# Side-chain recognition between a nanobody and the flagellar protein FlbD

The target was the flagellar protein FlbD from Candidatus Desantisbacteria, possibly a single domain of it: MVKVTRLNNSEFYINPHQIESIQATPDTIIALINGQKYIVKETVDELLGLIIKYRRTVAPTCLPPGNDVD

The starting binder was a nanobody (VHH) of 126 residues: QVQLQESGGGLVMTGGSLRLSCAVSGRTSSPADFAWFRQAPGKEREFVSGMNDGLGDTYSADSVKDRFTISRDKTKNTVYLQMNSLKPEDTAVYYCAAIDVIYLRLPRNERKYAYWGQGTQVTVSS

Backbone model:
Amino acid sequence: MVKVTRLNNSEFYINPHQIESIQATPDTIIALINGQKYIVKETVDELLGLIIKYRRTVAPTCLPPGNDVD
Amino acid sequence: QVQLQESGGGLVMTGGSLRLSCAVSGRTSSPADFAWFRQAPGKEREFVSGMNDGLGDTYSADSVKDRFTISRDKTKNTVYLQMNSLKPEDTAVYYCAAIDVIYLRLPRNERKYAYWGQGTQVTVSS
Repeated sequence: MVKVTRLNNSEFYINPHQIESIQATPDTIIALINGQKYIVKETVDELLGLIIKYRRTVAPTCLPPGNDVD
Repeated sequence: QVQLQESGGGLVMTGGSLRLSCAVSGRTSSPADFAWFRQAPGKEREFVSGMNDGLGDTYSADSVKDRFTISRDKTKNTVYLQMNSLKPEDTAVYYCAAIDVIYLRLPRNERKYAYWGQGTQVTVSS
């Protein structure tokens, strides 16, 4: 789970696996796979950093290492 | 606003290698998704390989997996496609494409990509 902040300063958690896309116009919009959209205060770069951090804290066995089988 | 220009295509023998370049110009905006597509004569354009610049994920079609590698050089603002172990079936016009929305799962559908190069011909002879 990744914590994000709405424009009214309320916080909520998003499952990064449910995110479809991120864009800024100029506010940051998170679109989920189910069609829900959220406007958040975090920048695109901040969100990417949070998602990368999340990936490092969850078990790597949930993510195949591409085609590297060494 | 963003312009893409492919180069590096040409004639190569079966088993050979080529490195395609896609020069990105016109804008420096936030991270973007990049992909290579190809179109053989009489066929629909198909996804070859792509990358999410912000997350660093790369992805390739099964037909080119382990043979083609996408990469980016941010200092030269250039996207590359390294093509190894080329086969006659790889003969096509290769296109570089980009989108200014970050998809966490790289789109394979060409309709998602907003910016396209003019293409570069790759011909693999036996």

The site combined a strand of the target, E20 to A24, with a helical surface bearing V44, D45, L48, I51, I52 and R55. The binder's CDR3 ran along the strand, with I102 and L104 forming backbone hydrogen bonds to target I22 and E20, while V101 lay against target Q23 and Y103 against target E20 and S21. From CDR2, L55 rested on target L48 and I52, and D57 formed a salt bridge with target R55. Numbering is sequential along each chain and follows no antibody scheme.

All structures and binding changes here were computed from predicted interfaces, and none was measured. Each mutant was made from, and compared with, the best design up to that point, called the parent sequence.

## L106I

For the L106I mutant, the predicted affinity improved. In CDR3, L106 had held no lasting contact with the target, whereas isoleucine grazed G66 in the target's C-terminal tail, and the binder's pose shifted. So faint a contact hardly explains the gain, although a side chain branched at the β-carbon may have favored a different loop shape. The swap was carried forward.

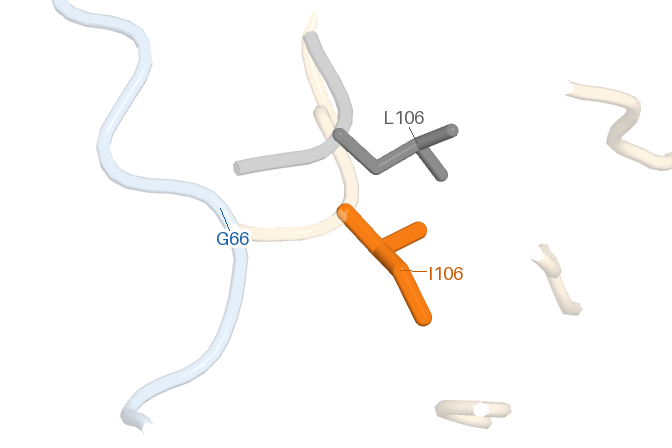
L106I near target G66, with the old side chain in gray, the new one in orange and target residues in blue. Only one of the repeated predictions is pictured each time, with dashes for its possible hydrogen bonds; the description keeps to bonds found in a majority of the models.

## Y103I

Given Y103I, the binder was expected to bind the target worse. The tyrosine ring had lain across target E20 and S21, which isoleucine only brushed, and binder P31 also lost its packing against target L48. A short, branched side chain probably covered this stretch of strand less well than a flat ring. The parent sequence was retained.

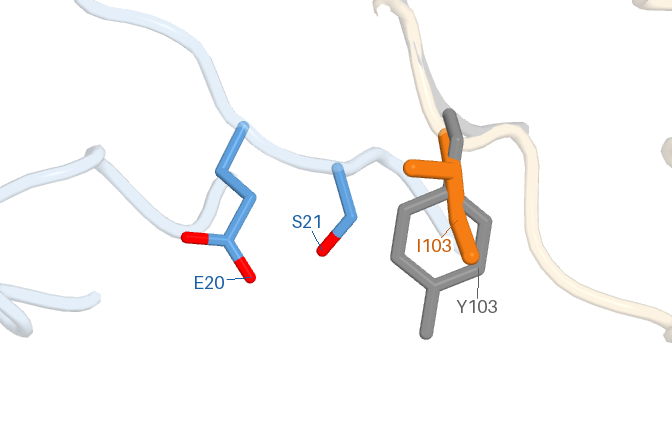
Y103I beside target E20 and S21.

## I102F

I102F appeared to diminish the modelled affinity and was dropped. This CDR3 position kept its backbone hydrogen bond to target I22, and the phenyl ring added packing against target I22 and L48. The added contact does not account for a loss, though a rigid ring may have fitted awkwardly between strand and helix.

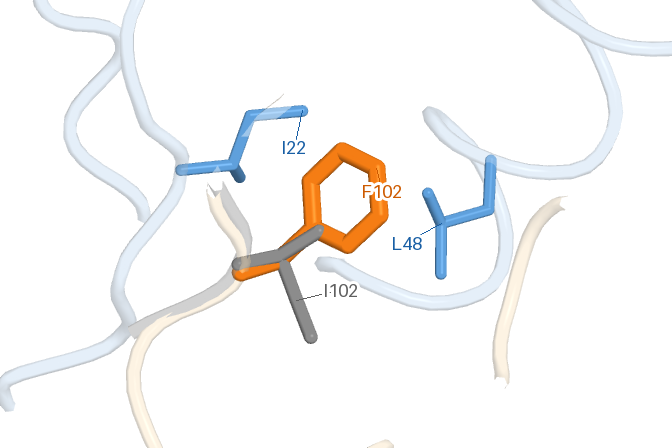
I102F with target I22 and L48.

## Y103L

When Y103L was introduced into the parent sequence, predicted binding declined sharply. The tyrosine's contact with target E20 and S21 gave way to a complex that could not be modelled reliably, so the leucine's position was uncertain. With both aliphatic replacements faring badly, hydrophobicity alone seemed insufficient here. Y103 stayed.

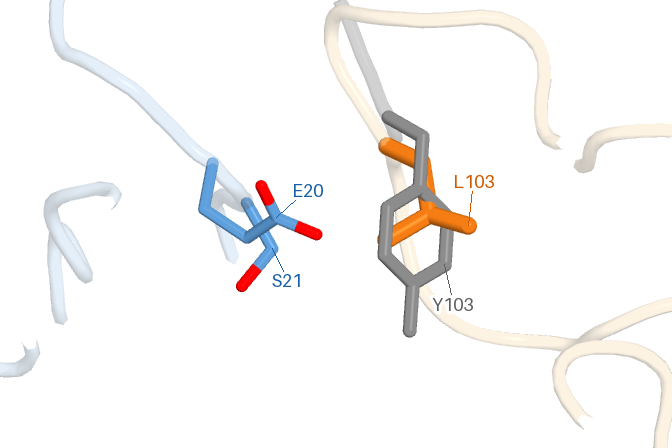
Y103L with target E20 and S21.

## D57G

For the D57G mutant, the computed affinity fell. The CDR2 aspartate had paired its negative charge with target R55, and glycine, having no side chain, made no persistent contact. Loss of the salt bridge was the likeliest cause, perhaps compounded by a more flexible loop. The swap was not kept.

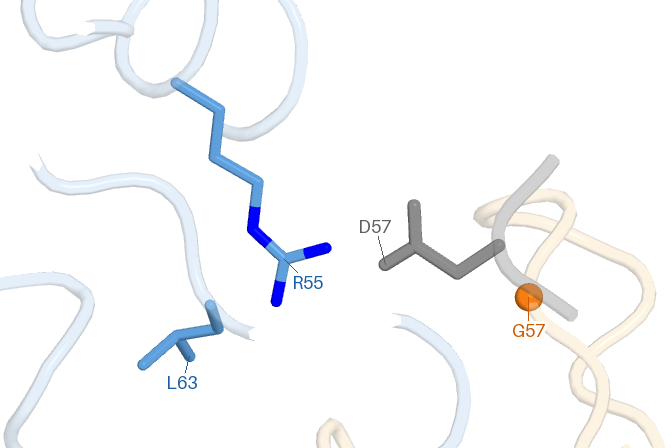
D57G near target R55 and L63.

## P31E and I106S

With P31E and I106S together, the binder was predicted to bind far worse, and both swaps were discarded. P31 in CDR1 had rested against target V44 and L48, and I106 had skimmed target G66, but the mutant had no dependable docked position. Glutamate would bring a charge to a nonpolar patch next to the acidic target D45, while serine would remove hydrophobic bulk from CDR3. Either or both could have been responsible.

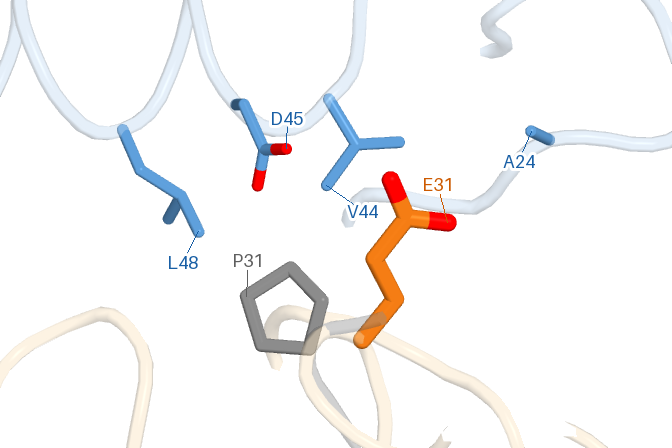
P31E, with the mutant laid onto the earlier design's pose, near target A24, V44, D45 and L48.

## Y103F

Y103F seemed to leave the predicted affinity intact. Phenylalanine covered target E20 and S21 as tyrosine had. Set beside the isoleucine and leucine mutants, this suggested that the aromatic ring mattered and the hydroxyl was dispensable. With nothing gained, the parent sequence kept its tyrosine.

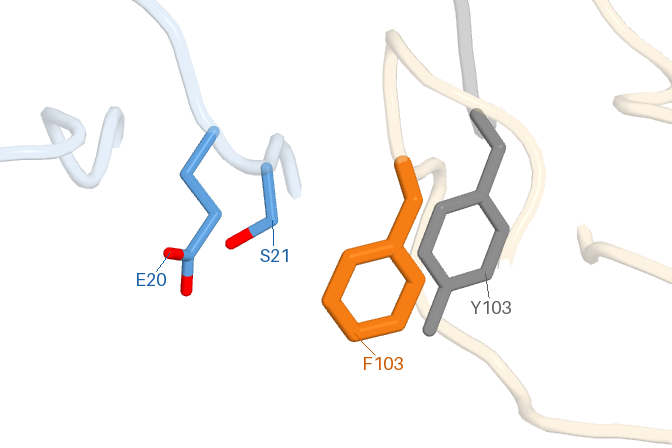
Y103F against target E20 and S21.

## P31A

When P31A entered the parent sequence, modelled binding improved. Proline had pressed against target V44 and L48, whereas the smaller alanine met them only lightly, so extra contact was not the explanation. Alanine may have relieved the backbone constraint of the proline ring while remaining compatible with a nonpolar patch. It joined I106 in the parent sequence.

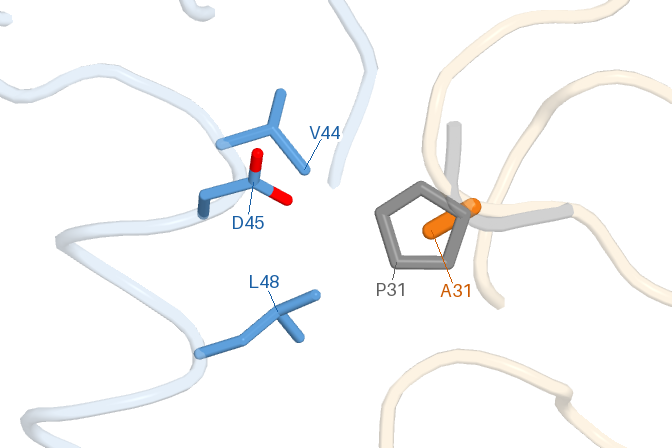
P31A facing target V44, D45 and L48.

## R105Y

For the R105Y mutant, the predicted affinity dropped steeply. The CDR3 arginine had made only glancing contacts, with target I33 and the tail from P64 to N67, yet with tyrosine no trustworthy arrangement of the complex emerged. Those contacts say little about so large a loss. A flexible, positive side chain may have suited the surroundings, which included the acidic target E20 and D68. R105 was retained.

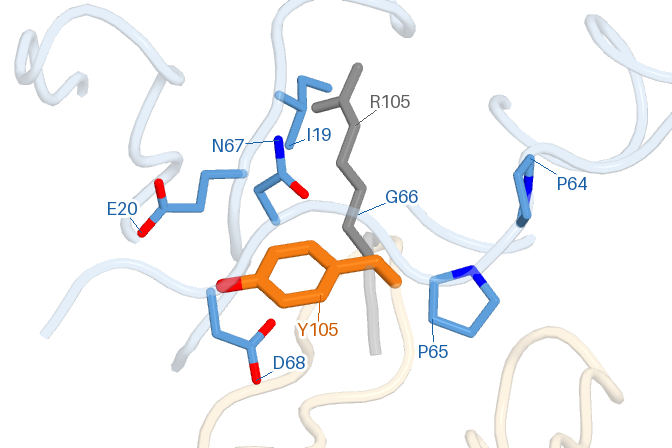
R105Y among target I19, E20 and P64 to D68.

## D57F and N109D

Given both D57F and N109D, the binder was expected to bind much more weakly. Phenylalanine gave up the salt bridge to target R55 and lay against target G66 instead. In CDR3, N109 had hydrogen-bonded to target D70, a contact that aspartate, bearing the same charge as D70, did not maintain. Binder Y59 and I106 gained contacts with target N67, but these apparently did not compensate. The two swaps could not be judged separately, and neither was kept.

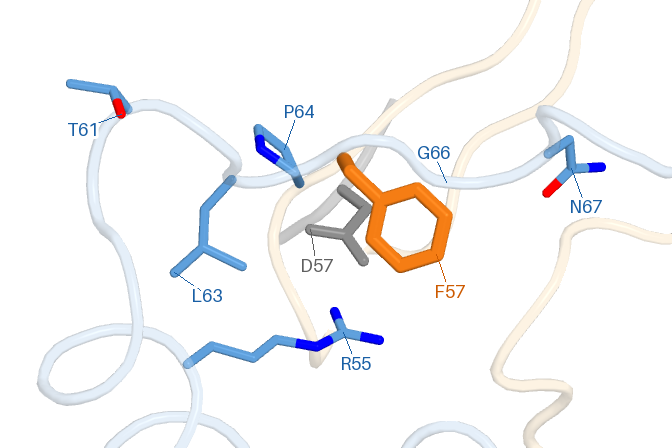
D57F with target R55, T61, L63, P64, G66 and N67.

## R108F

R108F appeared to lower the computed affinity. The CDR3 arginine had formed a hydrogen bond to the backbone of target G66, whereas phenylalanine, whose side chain cannot donate one, simply leaned on that residue. The lost bond or the added aromatic bulk could have been at fault. The parent sequence was unchanged.

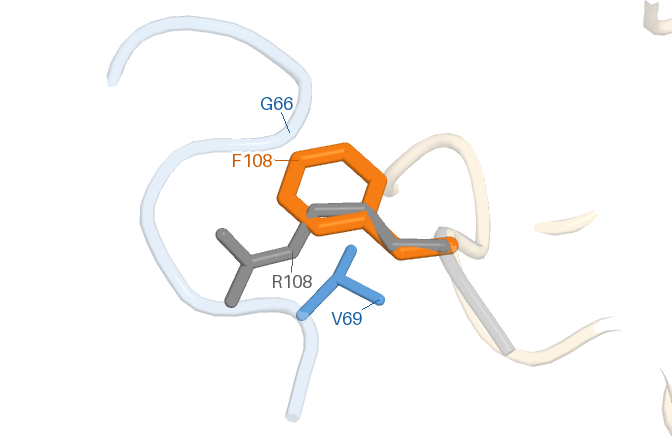
R108F near target G66 and V69.

## D57N and K112L

When D57N and K112L were introduced together, predicted binding declined greatly. Asparagine resembles aspartate in shape but lacks its charge, and the salt bridge to target R55 dwindled to a slight touch. In CDR3, K112 had lightly met target D70, while leucine settled against target V69. The result fitted a need for negative charge at binder position 57, although K112L may have shared in the loss. Both swaps were set aside.

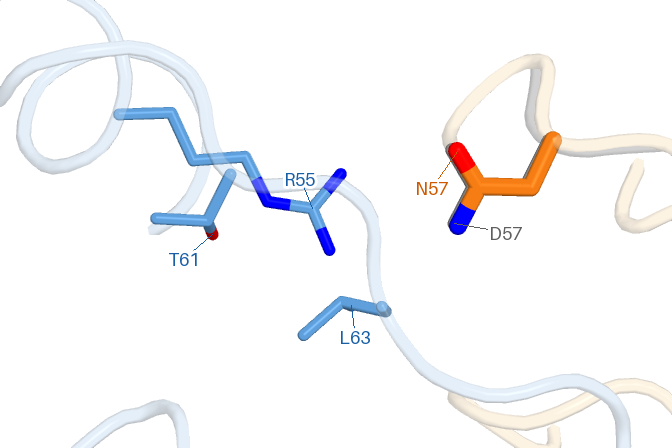
D57N near target R55, T61 and L63.

## S30K

For the S30K mutant, the modelled affinity held steady. The CDR1 serine had hydrogen-bonded to target D45, and lysine replaced that bond with a salt bridge. An exposed ion pair often gains little once the costs of shedding water and ordering a long side chain are paid, which may have applied here. S30 remained.

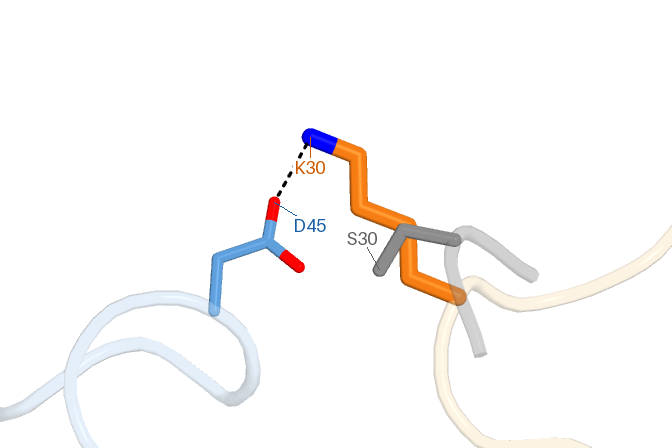
S30K opposite target D45.

## I102V

With I102V, the binder was predicted to bind about as well as before. Valine preserved the backbone hydrogen bond to target I22 but, being one carbon shorter, no longer lay against target L48. That side-chain contact therefore seemed dispensable while the backbone pairing held. The swap was not adopted.

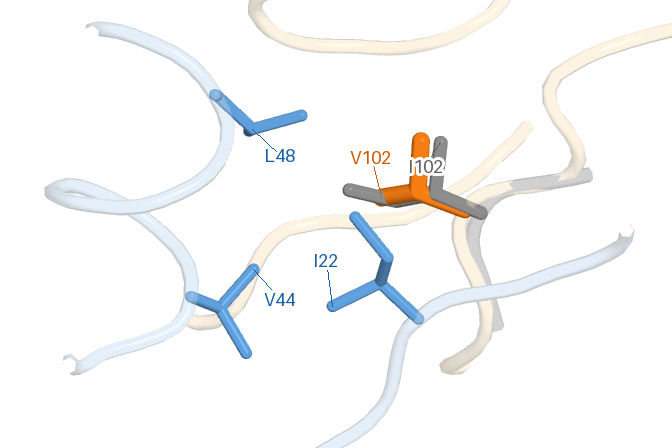
I102V with target I22, V44 and L48.

## I106W

I106W seemed to diminish the predicted affinity severely. In this parent sequence, I106 shared a backbone hydrogen bond with target G66. Tryptophan moved that bond to target N67 and lay over target P65 and G66, while binder Y103 lost its packing against target E20. The large ring may have engaged the tail at the expense of the fit along the strand. I106 was retained.

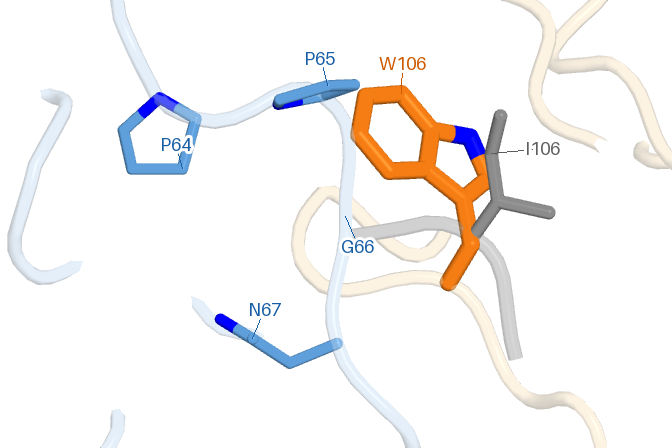
I106W beside target P64, P65, G66 and N67.

## D57T and R108H

When the parent sequence received D57T and R108H, computed binding fell markedly, and neither was carried forward. Threonine kept no regular contact in place of the salt bridge to target R55. Histidine exchanged the arginine's hydrogen bond to the backbone of target G66 for contact with target D68. Their shares of the loss were unresolved, but every mutant lacking D57 had now been predicted to bind worse.

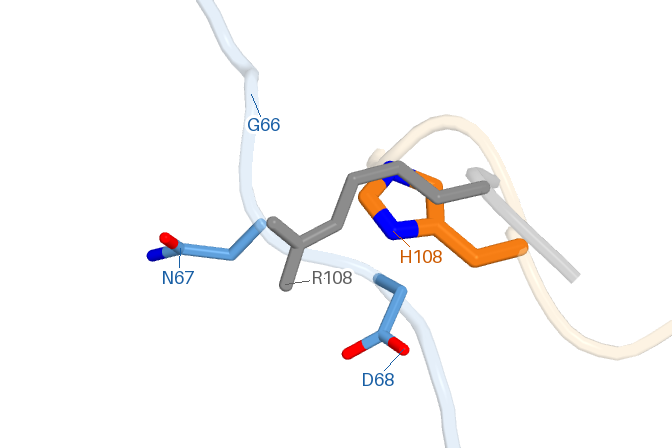
R108H near target G66, N67 and D68.

## D33T

For the D33T mutant, the predicted affinity rose. Neither aspartate nor threonine at this CDR1 position made sustained contact with the target, although binder R105 now settled against target I33. The effect was presumably indirect, perhaps because removing a charge altered how the binder's loops sat together. T33 became part of the parent sequence.

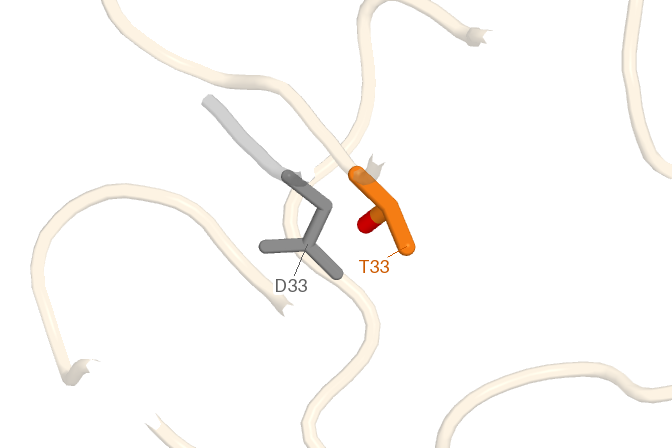
D33T, with no target residue close enough to be drawn.

## R108G

Given R108G, the binder was expected to bind essentially no differently. In the current parent sequence the arginine lay against target V69, and glycine gave up that contact at no evident cost. The arginine thus seemed inessential, and the earlier loss with phenylalanine may have reflected an unsuitable ring more than a missing bond, though the parent sequences differed. R108 stayed.

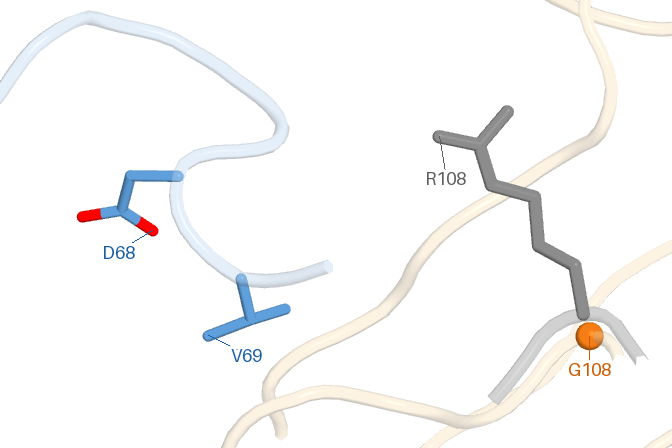
R108G near target D68 and V69.

## I102L and L104I

Together, I102L and L104I appeared to enhance the modelled affinity, and both were kept. L102 preserved the backbone hydrogen bond to target I22 and the contact with target L48. I104 kept the backbone bond to target E20 and the contact with target I19, but no longer rested on target I22. Elsewhere, binder A31 gained packing against target V44 and binder L55 against target R55, while binder R105 drew away from target I33. Moving the side-chain branch points may have seated the binder better against the helix, but neither swap could be credited alone.

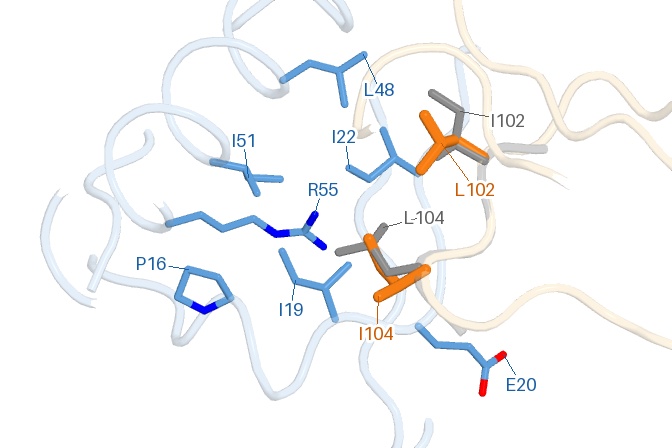
I102L and L104I among target P16, I19, E20, I22, L48, I51 and R55.

## What the target asks of a binder

The best design overall carried P31A, D33T, I102L, L104I and L106I. It was predicted to bind far better than the starting nanobody, through a confidently modelled interface.

Its sequence was: QVQLQESGGGLVMTGGSLRLSCAVSGRTSSAATFAWFRQAPGKEREFVSGMNDGLGDTYSADSVKDRFTISRDKTKNTVYLQMNSLKPEDTAVYYCAAIDVLYIRIPRNERKYAYWGQGTQVTVSS

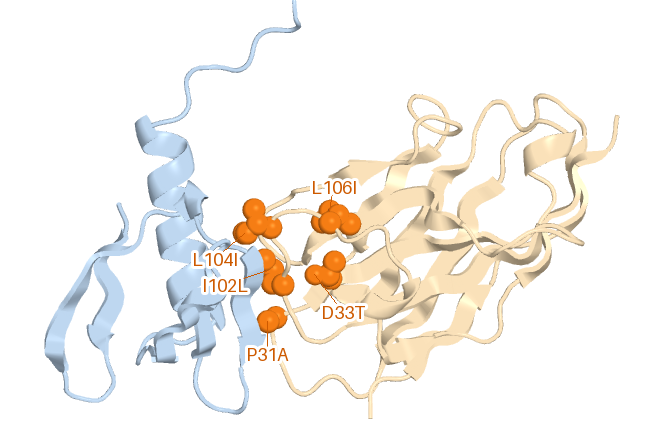
The whole final complex, with the target in pale blue, the binder in pale orange and side chains that differ from the start as orange spheres.

The predictions favored a CDR3 that paired with the target's strand, through backbone hydrogen bonds from binder positions 102 and 104 to target I22 and E20. Moderate aliphatic side chains suited both positions, with L102 against target L48 and I104 against target I19. Between them, binder position 103 needed an aromatic ring, tyrosine or phenylalanine, which in the final design lay over target S21.

On the helical surface, the predictions favored aspartate at binder position 57, opposite target R55, and the small alanine at position 31, against target V44. Binder L55, which covered target L48, I51, I52 and R55, and V101, against target Q23, also carried the interface but were never varied. Away from these main contacts, the preferred binder residues were threonine at 33, arginine at 105 and isoleucine at 106.

The changes to avoid, by these predictions, were removing the binder's charge at 57, replacing its ring at 103 with an aliphatic side chain, and introducing the aromatic residues tried at 102, 105, 106 and 108. Added contact alone was a poor guide, since several mutants that gained packing against the target's tail were predicted to bind worse.